# Fitting a minibinder to a SnoaL-like domain

A surface that mixes greasy and polar groups poses a chemical problem: a binder must cover the nonpolar patches without stranding nearby charges and hydrogen-bonding groups, which lose water when buried. The target here, a SnoaL-like domain-containing protein from Actinomycetes, presented such a surface across its helices, strands and loops.

Target sequence: MHETIARLRDAVNAHNVDAMVELIAPEYRSEQPAHPNRGFGGKDQVRKNWSTLFAGVPDLRVDVRAYLDDGTTSCSEWEFLGHHADGSDFNERGVVIFGLRDDGLITWGRLYMEIVEQGGADIDETMRQTARVPD

Starting 90-residue minibinder: SYKDRFLRRANEAQDAGDYKMVMNMIKALIVILKNFGLELEKADRLAARRARYVAAGDDGERRRLLREMVSIIRGVREDNVRILYNYPAI

Structure prediction before any mutation:
Amino acid sequence: MHETIARLRDAVNAHNVDAMVELIAPEYRSEQPAHPNRGFGGKDQVRKNWSTLFAGVPDLRVDVRAYLDDGTTSCSEWEFLGHHADGSDFNERGVVIFGLRDDGLITWGRLYMEIVEQGGADIDETMRQTARVPD
Amino acid sequence: SYKDRFLRRANEAQDAGDYKMVMNMIKALIVILKNFGLELEKADRLAARRARYVAAGDDGERRRLLREMVSIIRGVREDNVRILYNYPAI
Repeated sequence: MHETIARLRDAVNAHNVDAMVELIAPEYRSEQPAHPNRGFGGKDQVRKNWSTLFAGVPDLRVDVRAYLDDGTTSCSEWEFLGHHADGSDFNERGVVIFGLRDDGLITWGRLYMEIVEQGGADIDETMRQTARVPD
Repeated sequence: SYKDRFLRRANEAQDAGDYKMVMNMIKALIVILKNFGLELEKADRLAARRARYVAAGDDGERRRLLREMVSIIRGVREDNVRILYNYPAI
């Protein structure tokens, strides 16, 4: 695992926004291709987003799995686990792709994160529901 | 609504004696309002009452302070409470 990604994971698990922002390049740009209006740039927005998330999910923990990189681009599976402050479940899983500068700072991110469904239909029921076209 | 869910859960936590949950819920709302520059007068009023809630020595005082905070939160816009439950990250 690239040292920067391991440090990012550890900073998230410590709820240490300052340590996270230190890993982010000033030119950083974030994209969520399934939600294109959520794009943003810069370290100040990273700080704002994550300070908000740590307050809203005070027991948040993350795990990084299925990791690949070529020294310039990393691709990894992330799982976010915790509870909203009201005790209700917070669980997200997805893929995060990061661009890495030669000095190890993160210059761009592309996020494909989804909320984990509890008690959803299995694959057979999902296929049957998809096959039922209204009309 | 998210506001109704938030208020119901805070009252339930108070009744169960889960004062840490109440403190965390109010803190989360305060942080959101302050970070997004939303309803800052209400955020300040909540912060002052939360501090007294943390310091409270008895359940009567905690119940009174929660009622005051609930009254303030009823005036917070639904869209601003919704942020508590919908986080895009990084």

All structures were predicted and all outcomes computed at the modelled interface, so nothing here was measured. Each step made several binder replacements in the parent, the best design so far, and they were kept only if the variant outranked it. Residues belong to the binder unless labelled as the target's.

## L84Q/Y85N

In helix 5, the L84 backbone hydrogen-bonded to target H84, while Y85 packed against target H84 and D86 and hydrogen-bonded to the latter. The variant ranked worse. Q84 only grazed the histidine and N85 made no steady contact, suggesting that asparagine was too short to stand in for tyrosine.

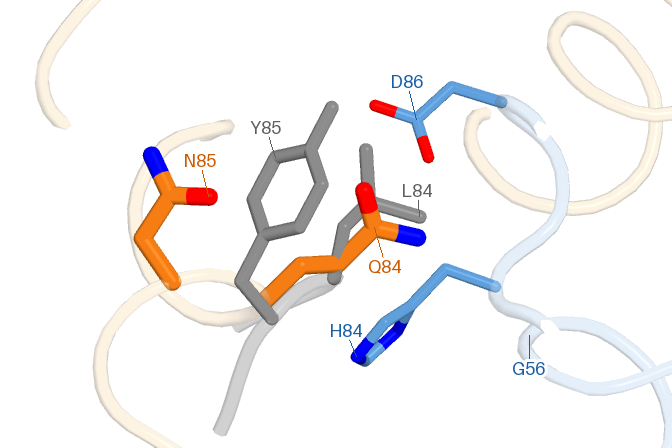
L84Q/Y85N near target G56, H84 and D86, with old side chains gray, new ones orange and target residues blue. Dashes in these pictures mark polar contacts in a single prediction; the description keeps to bonds found in a majority of the models.

## V31A/F36S/L84V

On helix 2, V31 rested against target A55 and F36 against target K48 and T52; L84 supplied its backbone hydrogen bond. By the model, this variant was far less likely to bind. No reliable pose emerged, perhaps because smaller side chains stripped nonpolar surface from helix 2.

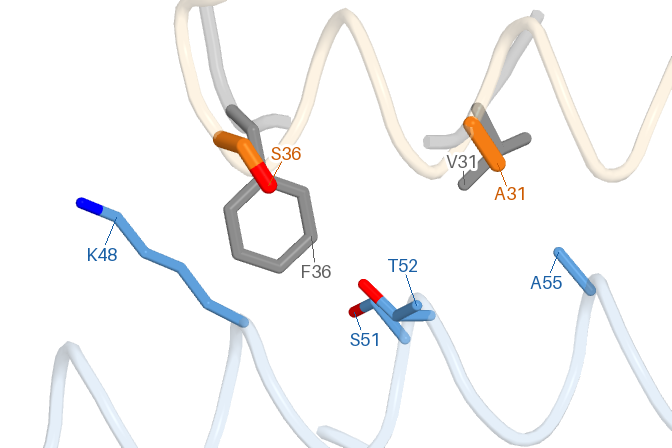
V31A/F36S beside target K48, S51, T52 and A55.

## R9P/A89L

R9, in helix 1, lay against target D86 and hydrogen-bonded to its backbone. A89, in the C-terminal loop, brushed target Q32 and L111. The pair was predicted to be strongly deleterious, and the binder could not be placed confidently. Proline may have disrupted the helix, leaving leucine's own effect unknown.

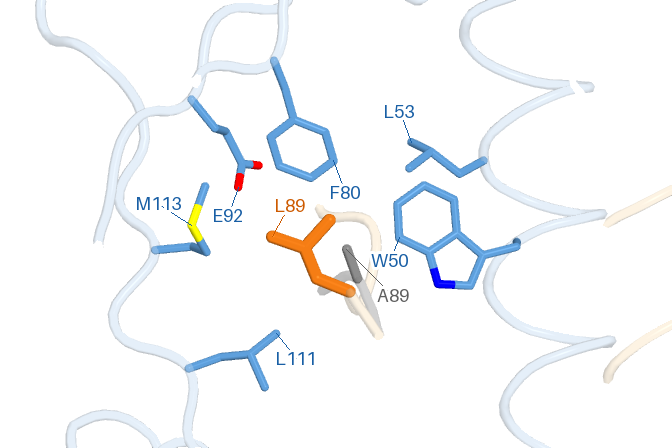
A89L among target W50, L53, F80, E92, L111 and M113.

## M21R/M25Y/L84Q

Both helix 2 methionines packed against target D86, M25 also touched target A85, and L84 bonded to target H84. The variant underperformed in silico. Y25 kept its neighbours, but R21 and Q84 had no steady partner. The pose shifted and R5 lost its bonds to target D86 and S88, a plausible part of the cost.

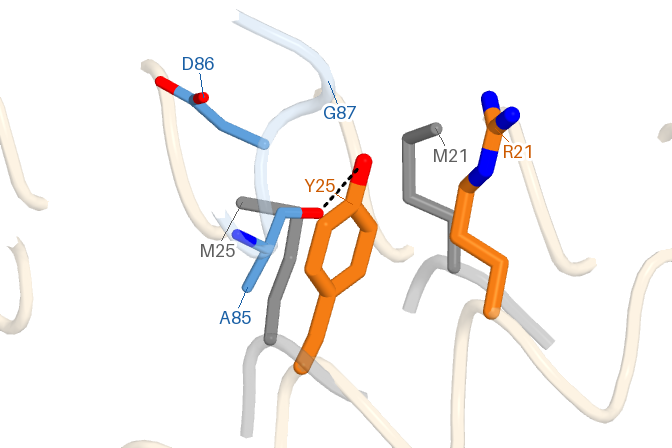
M21R/M25Y near target A85, D86 and G87.

## M25F/I32D

M25 covered target A85 and D86, and I32, further along helix 2, met target T52. These replacements were predicted to impair binding severely. With no trustworthy pose, the cause stayed uncertain, though burying an aspartate in place of isoleucine would be expected to cost energy.

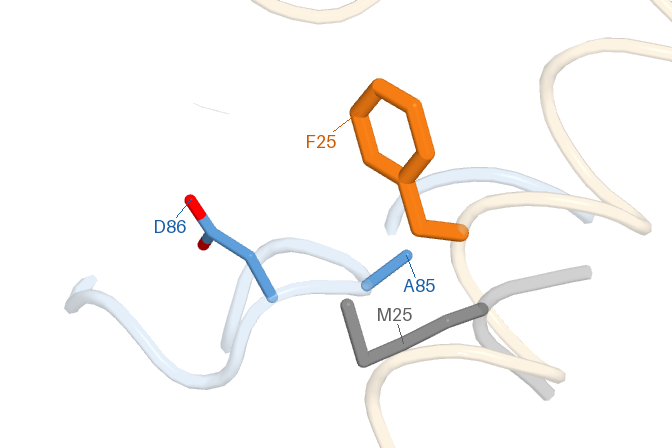
M25F beside target A85 and D86.

## M21F/Y85R/Y87W

M21 and Y85 both contacted target D86, while the loop residue Y87 nestled among target L53, G56, V57, H84 and F90. The variant ranked far worse and yielded no convincing complex. Crowding by larger rings was possible, but no single replacement could be blamed.

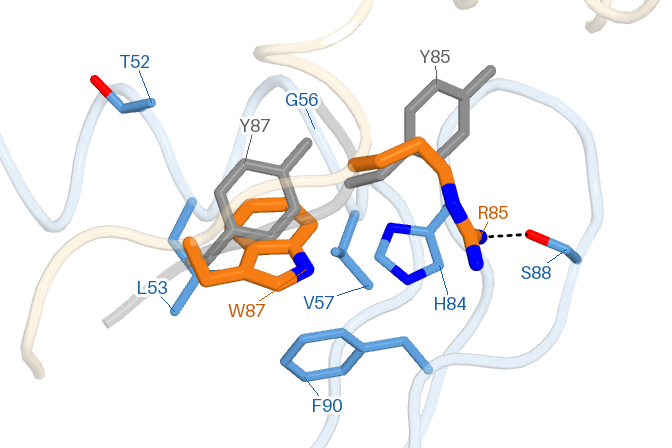
Y85R/Y87W with target L53, G56, V57, H84, S88 and F90.

## R5I/Y85I/A89S

R5, in helix 1, formed a salt bridge with target D86 and a hydrogen bond to target S88. Y85 also bonded to that aspartate, and A89 made only glancing contacts. The variant underperformed by a wide margin in silico. S89 gained a hydrogen bond to target E92, but neither isoleucine could bond to target D86, which probably outweighed the gain.

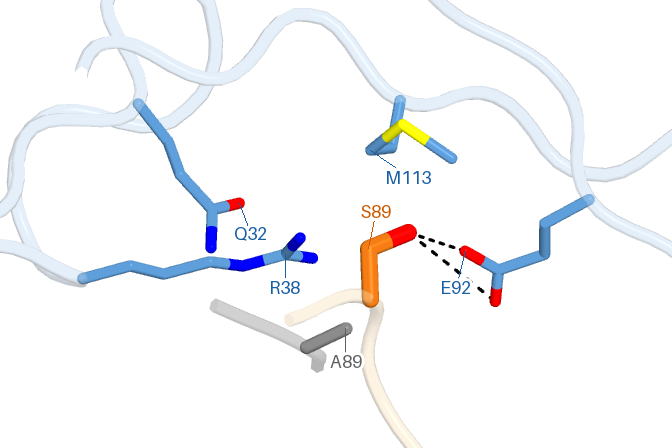
A89S near target Q32, R38, E92 and M113, with the old binder laid onto the new pose.

## M21R/Y87F/A89F

M21 leaned on target D86, Y87 occupied the largely nonpolar pocket around target L53, and A89 scarcely reached the target. This combination was predicted to improve binding and became the parent.

R21 still packed against the aspartate. F87 kept the tyrosine's contacts and added target T52. F89 packed against target F80, E92 and M113, and its backbone hydrogen-bonded to target Q32. Filling underused space with a ring was a likely benefit, although the three replacements shared the credit.

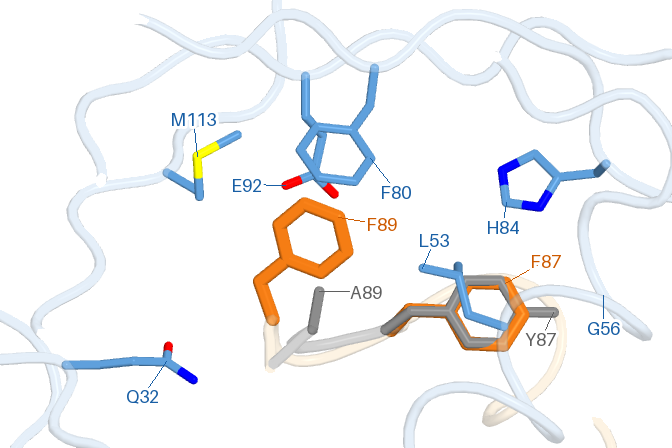
Y87F/A89F among target Q32, L53, G56, F80, H84, E92 and M113.

## Q14A/S71E/F89G

Q14 in helix 1 and S71 in helix 4 had no steady target contact, whereas F89 lay against the target's strands. The model judged the variant less likely to bind. A14 and E71 remained outside the interface, and G89 made only a backbone hydrogen bond to target N49. The missing ring was the likeliest cause.

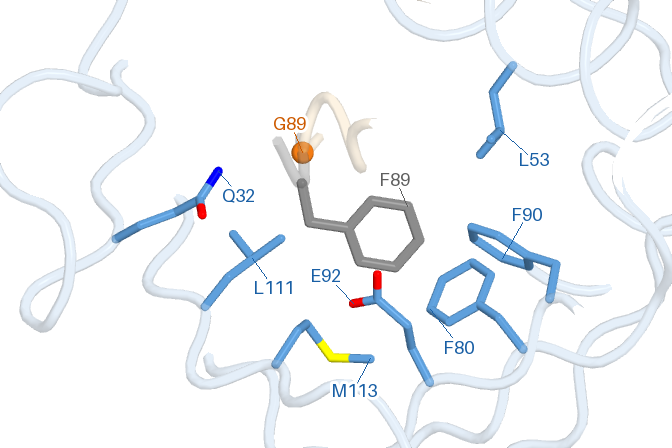
F89G near target Q32, L53, F80, F90, E92 and M113.

## V70A/I83M

Neither V70 in helix 4 nor I83 in helix 5 touched the target consistently. The pair was predicted to be neutral, so the parent stayed. The new side chains also made no steady contact, which probably explained the indifference despite minor rearrangements elsewhere.

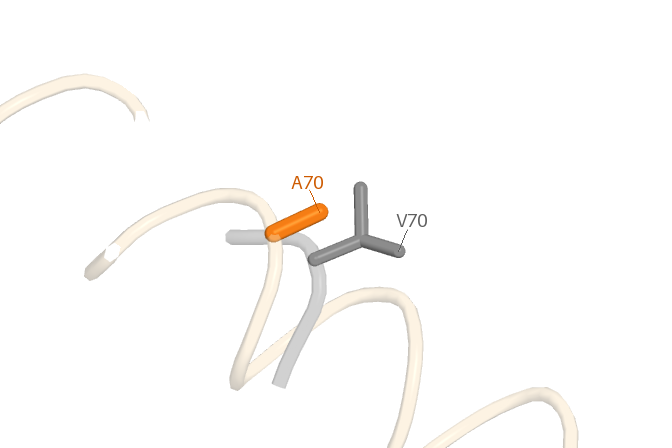
V70A, with no target residue close enough to draw.

## R9K/L84P

In this parent, R9 formed a salt bridge with target D86, and the L84 backbone still bonded to target H84. The variant ranked worse. K9 preserved the salt bridge, but P84 lost the backbone bond and R5 lost both its polar contacts. Proline may have distorted helix 5 and unsettled this cluster.

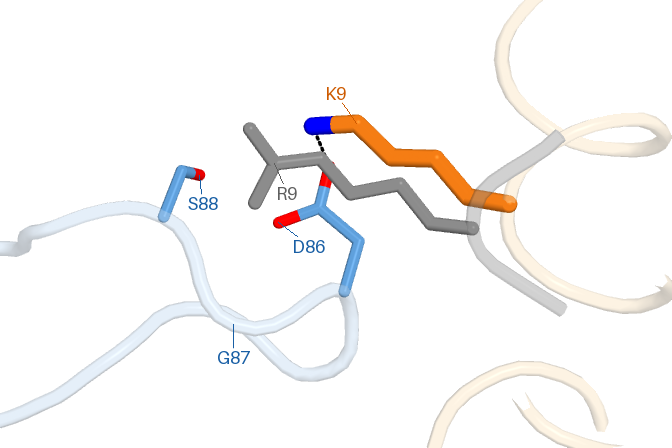
R9K beside target D86, G87 and S88.

## R5D/F87W

R5 engaged target D86 and S88, and F87 filled its pocket. Together, the replacements were predicted to be deleterious. W87 retained the pocket contacts and added a hydrogen bond to target H84, while D5 had no steady partner. Exchanging a salt bridge for a like charge near target D86 seemed the more probable penalty.

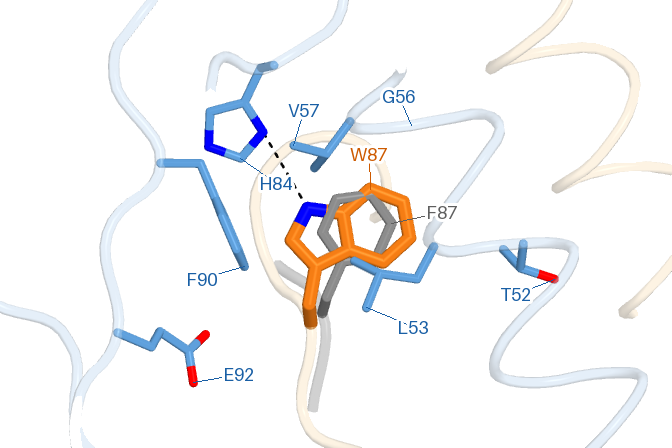
F87W among target T52, L53, G56, V57, H84 and F90.

## N35T/F89S

N35, on helix 2, hydrogen-bonded to target K48, S51 and T52, while F89 packed against target F80, E92 and M113. The variant underperformed in silico. T35 touched target K48 and T52 without those bonds, and S89 merely skimmed its surroundings. Either loss could have been responsible.

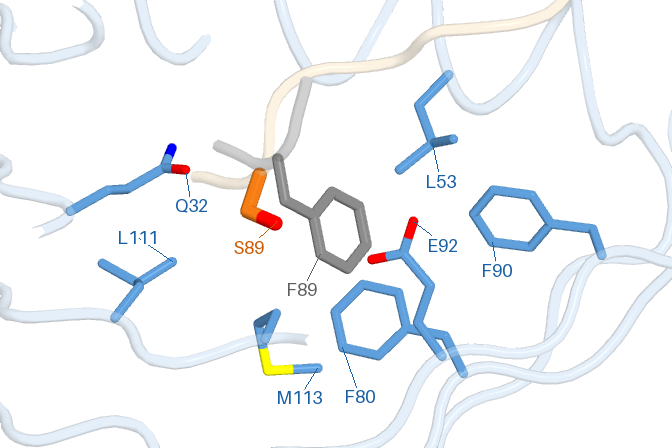
F89S near target Q32, L53, F80, E92, L111 and M113.

## M25F/P88I

M25 packed against target A85 and D86, and the loop residue P88 against target R38. Binding was much less likely, by the model. I88 kept the arginine contact and bonded through its backbone to target Q32, but F25 hardly reached target A85, and F89 lost target F80 and M113. Proline may have held the loop in a useful shape, though phenylalanine could also have fitted poorly at 25.

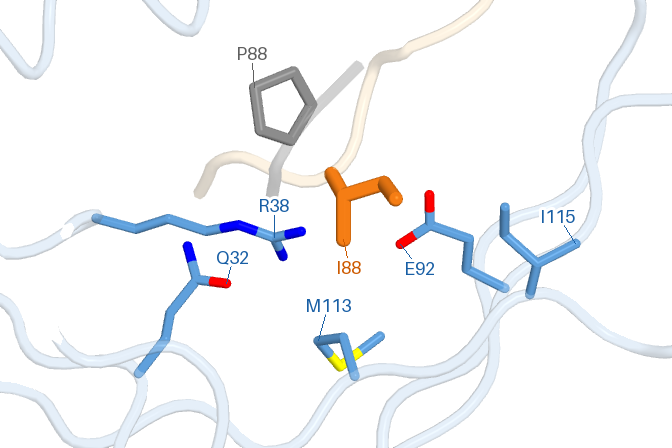
P88I near target Q32, R38, E92, M113 and I115.

## A28E/F87R/I90Y

A28, on helix 2, lightly touched target A55, G56 and A85. F87 sat in its pocket, and the terminal I90 contacted target F40, N49 and W50. The variant ranked far worse. E28 met target G56, and Y90 gained packing and bonds to target S30 and E92, but R87 made only a hydrogen bond to the target T52 backbone. The nonpolar pocket probably could not accommodate a charge.

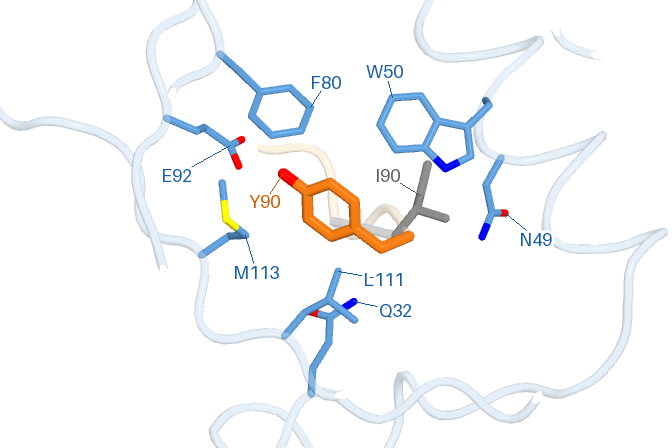
I90Y among target Q32, N49, W50, F80, E92 and L111.

## R5H/Y85L

R5 and Y85 both bonded to target D86. Replacing them was predicted to be highly deleterious. H5 and L85 made only faint contact with the aspartate. Histidine is shorter than arginine and mostly uncharged, and leucine has no hydroxyl, so the carboxylate likely lost two useful partners.

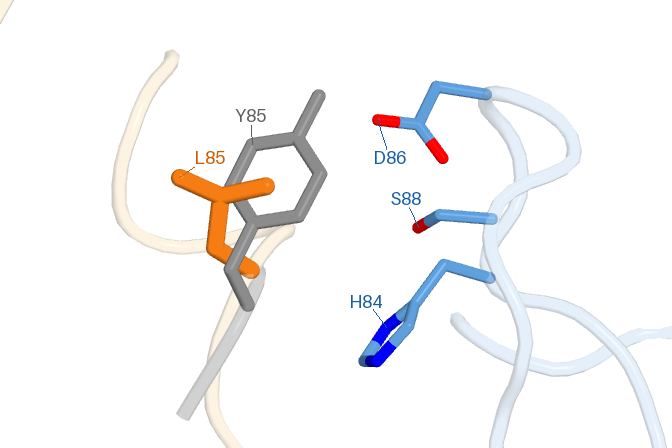
Y85L beside target H84, D86 and S88.

## A28W/I90L

A28 lay just within reach of target A55, G56 and A85, and I90 rested against target F40, N49 and W50. The variant greatly underperformed in silico. Yet W28 packed against target G56, H84 and A85, and L90 against target W50, F98 and L111. N35 lost its bond to target S51 and F87 lost target G56, so tryptophan may have wedged the surfaces apart. More contact did not mean a better fit.

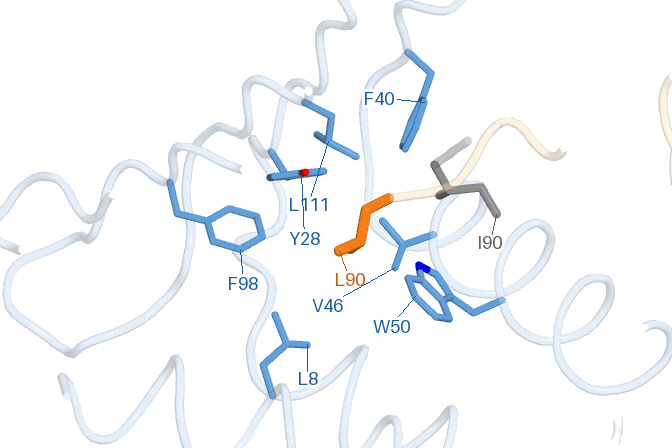
I90L among target L8, Y28, F40, W50, F98 and L111.

## K27Y/I32A

On helix 2, K27 had no steady target contact and I32 packed against target T52. The pair was predicted to be beneficial and became the parent.

Y27 now covered target A55, while A32 only brushed target T52. F36 regained that threonine, and I90 reached target L111. The ring may have added useful nonpolar burial while alanine let the helix settle, but neither was tested alone.

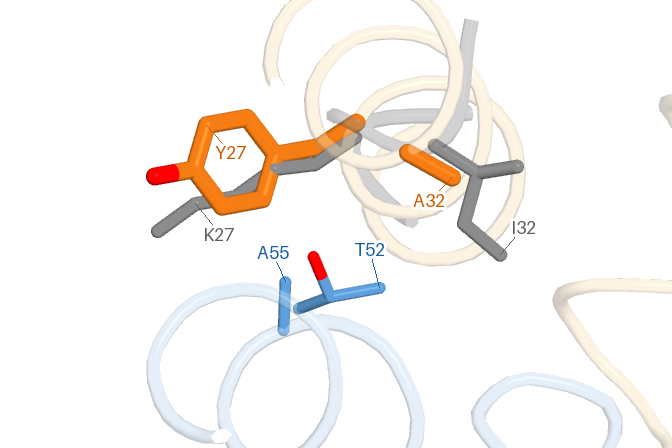
K27Y/I32A beside target T52 and A55.

## R5K/F87W/F89V

R5 bonded to target D86 and S88, F87 filled its pocket, and F89 now packed against target L53, F90 and E92. The replacements were predicted to impair binding. K5 barely reached its partners, W87 retained only target L53 and F90, and V89 moved toward target N49 and W50. Similar charge or hydrophobicity apparently did not make up for altered shape.

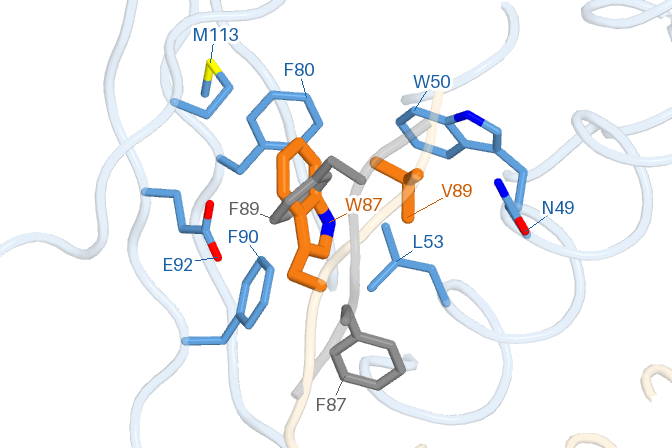
F87W/F89V among target N49, W50, L53, F80, F90 and E92.

## What the target wants

The best design carried M21R/K27Y/I32A/Y87F/A89F. It ranked far better than the start, with a confidently predicted interface.

Final sequence: SYKDRFLRRANEAQDAGDYKRVMNMIYALIVALKNFGLELEKADRLAARRARYVAAGDDGERRRLLREMVSIIRGVREDNVRILYNFPFI

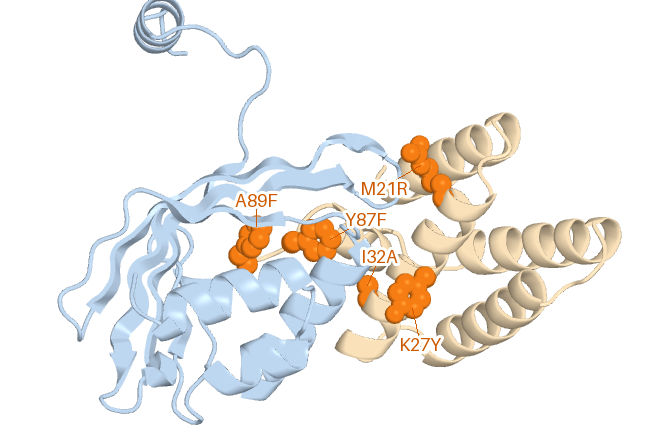
The final complex, with the target pale blue, the binder pale orange and side chains that differ from the start as orange spheres.

The predictions favored surrounding target D86 with partners: arginines at 5 and 9 for salt bridges, Y85 for a hydrogen bond, and R21 and M25 for packing. L84 added a backbone bond to target H84.

In the C-terminal loop, they favored phenylalanine at 87, in the pocket formed by target L53, V57, H84 and F90, and another at 89, against target L53, F90 and E92. P88 lay against target R38, and I90 against target W50, F80 and L111.

Along helix 2, the preferred arrangement covered target A55 with Y27, a small A28 and V31. It paired A32 with N35, which hydrogen-bonded to target S51 and T52, and F36, which packed against target K48 and T52.

Because replacements came in groups, the warnings remain inferences. The predictions argued against removing partners of target D86, putting proline in the contacting helices, placing a charge or tryptophan at 87, shrinking F89 and enlarging A28.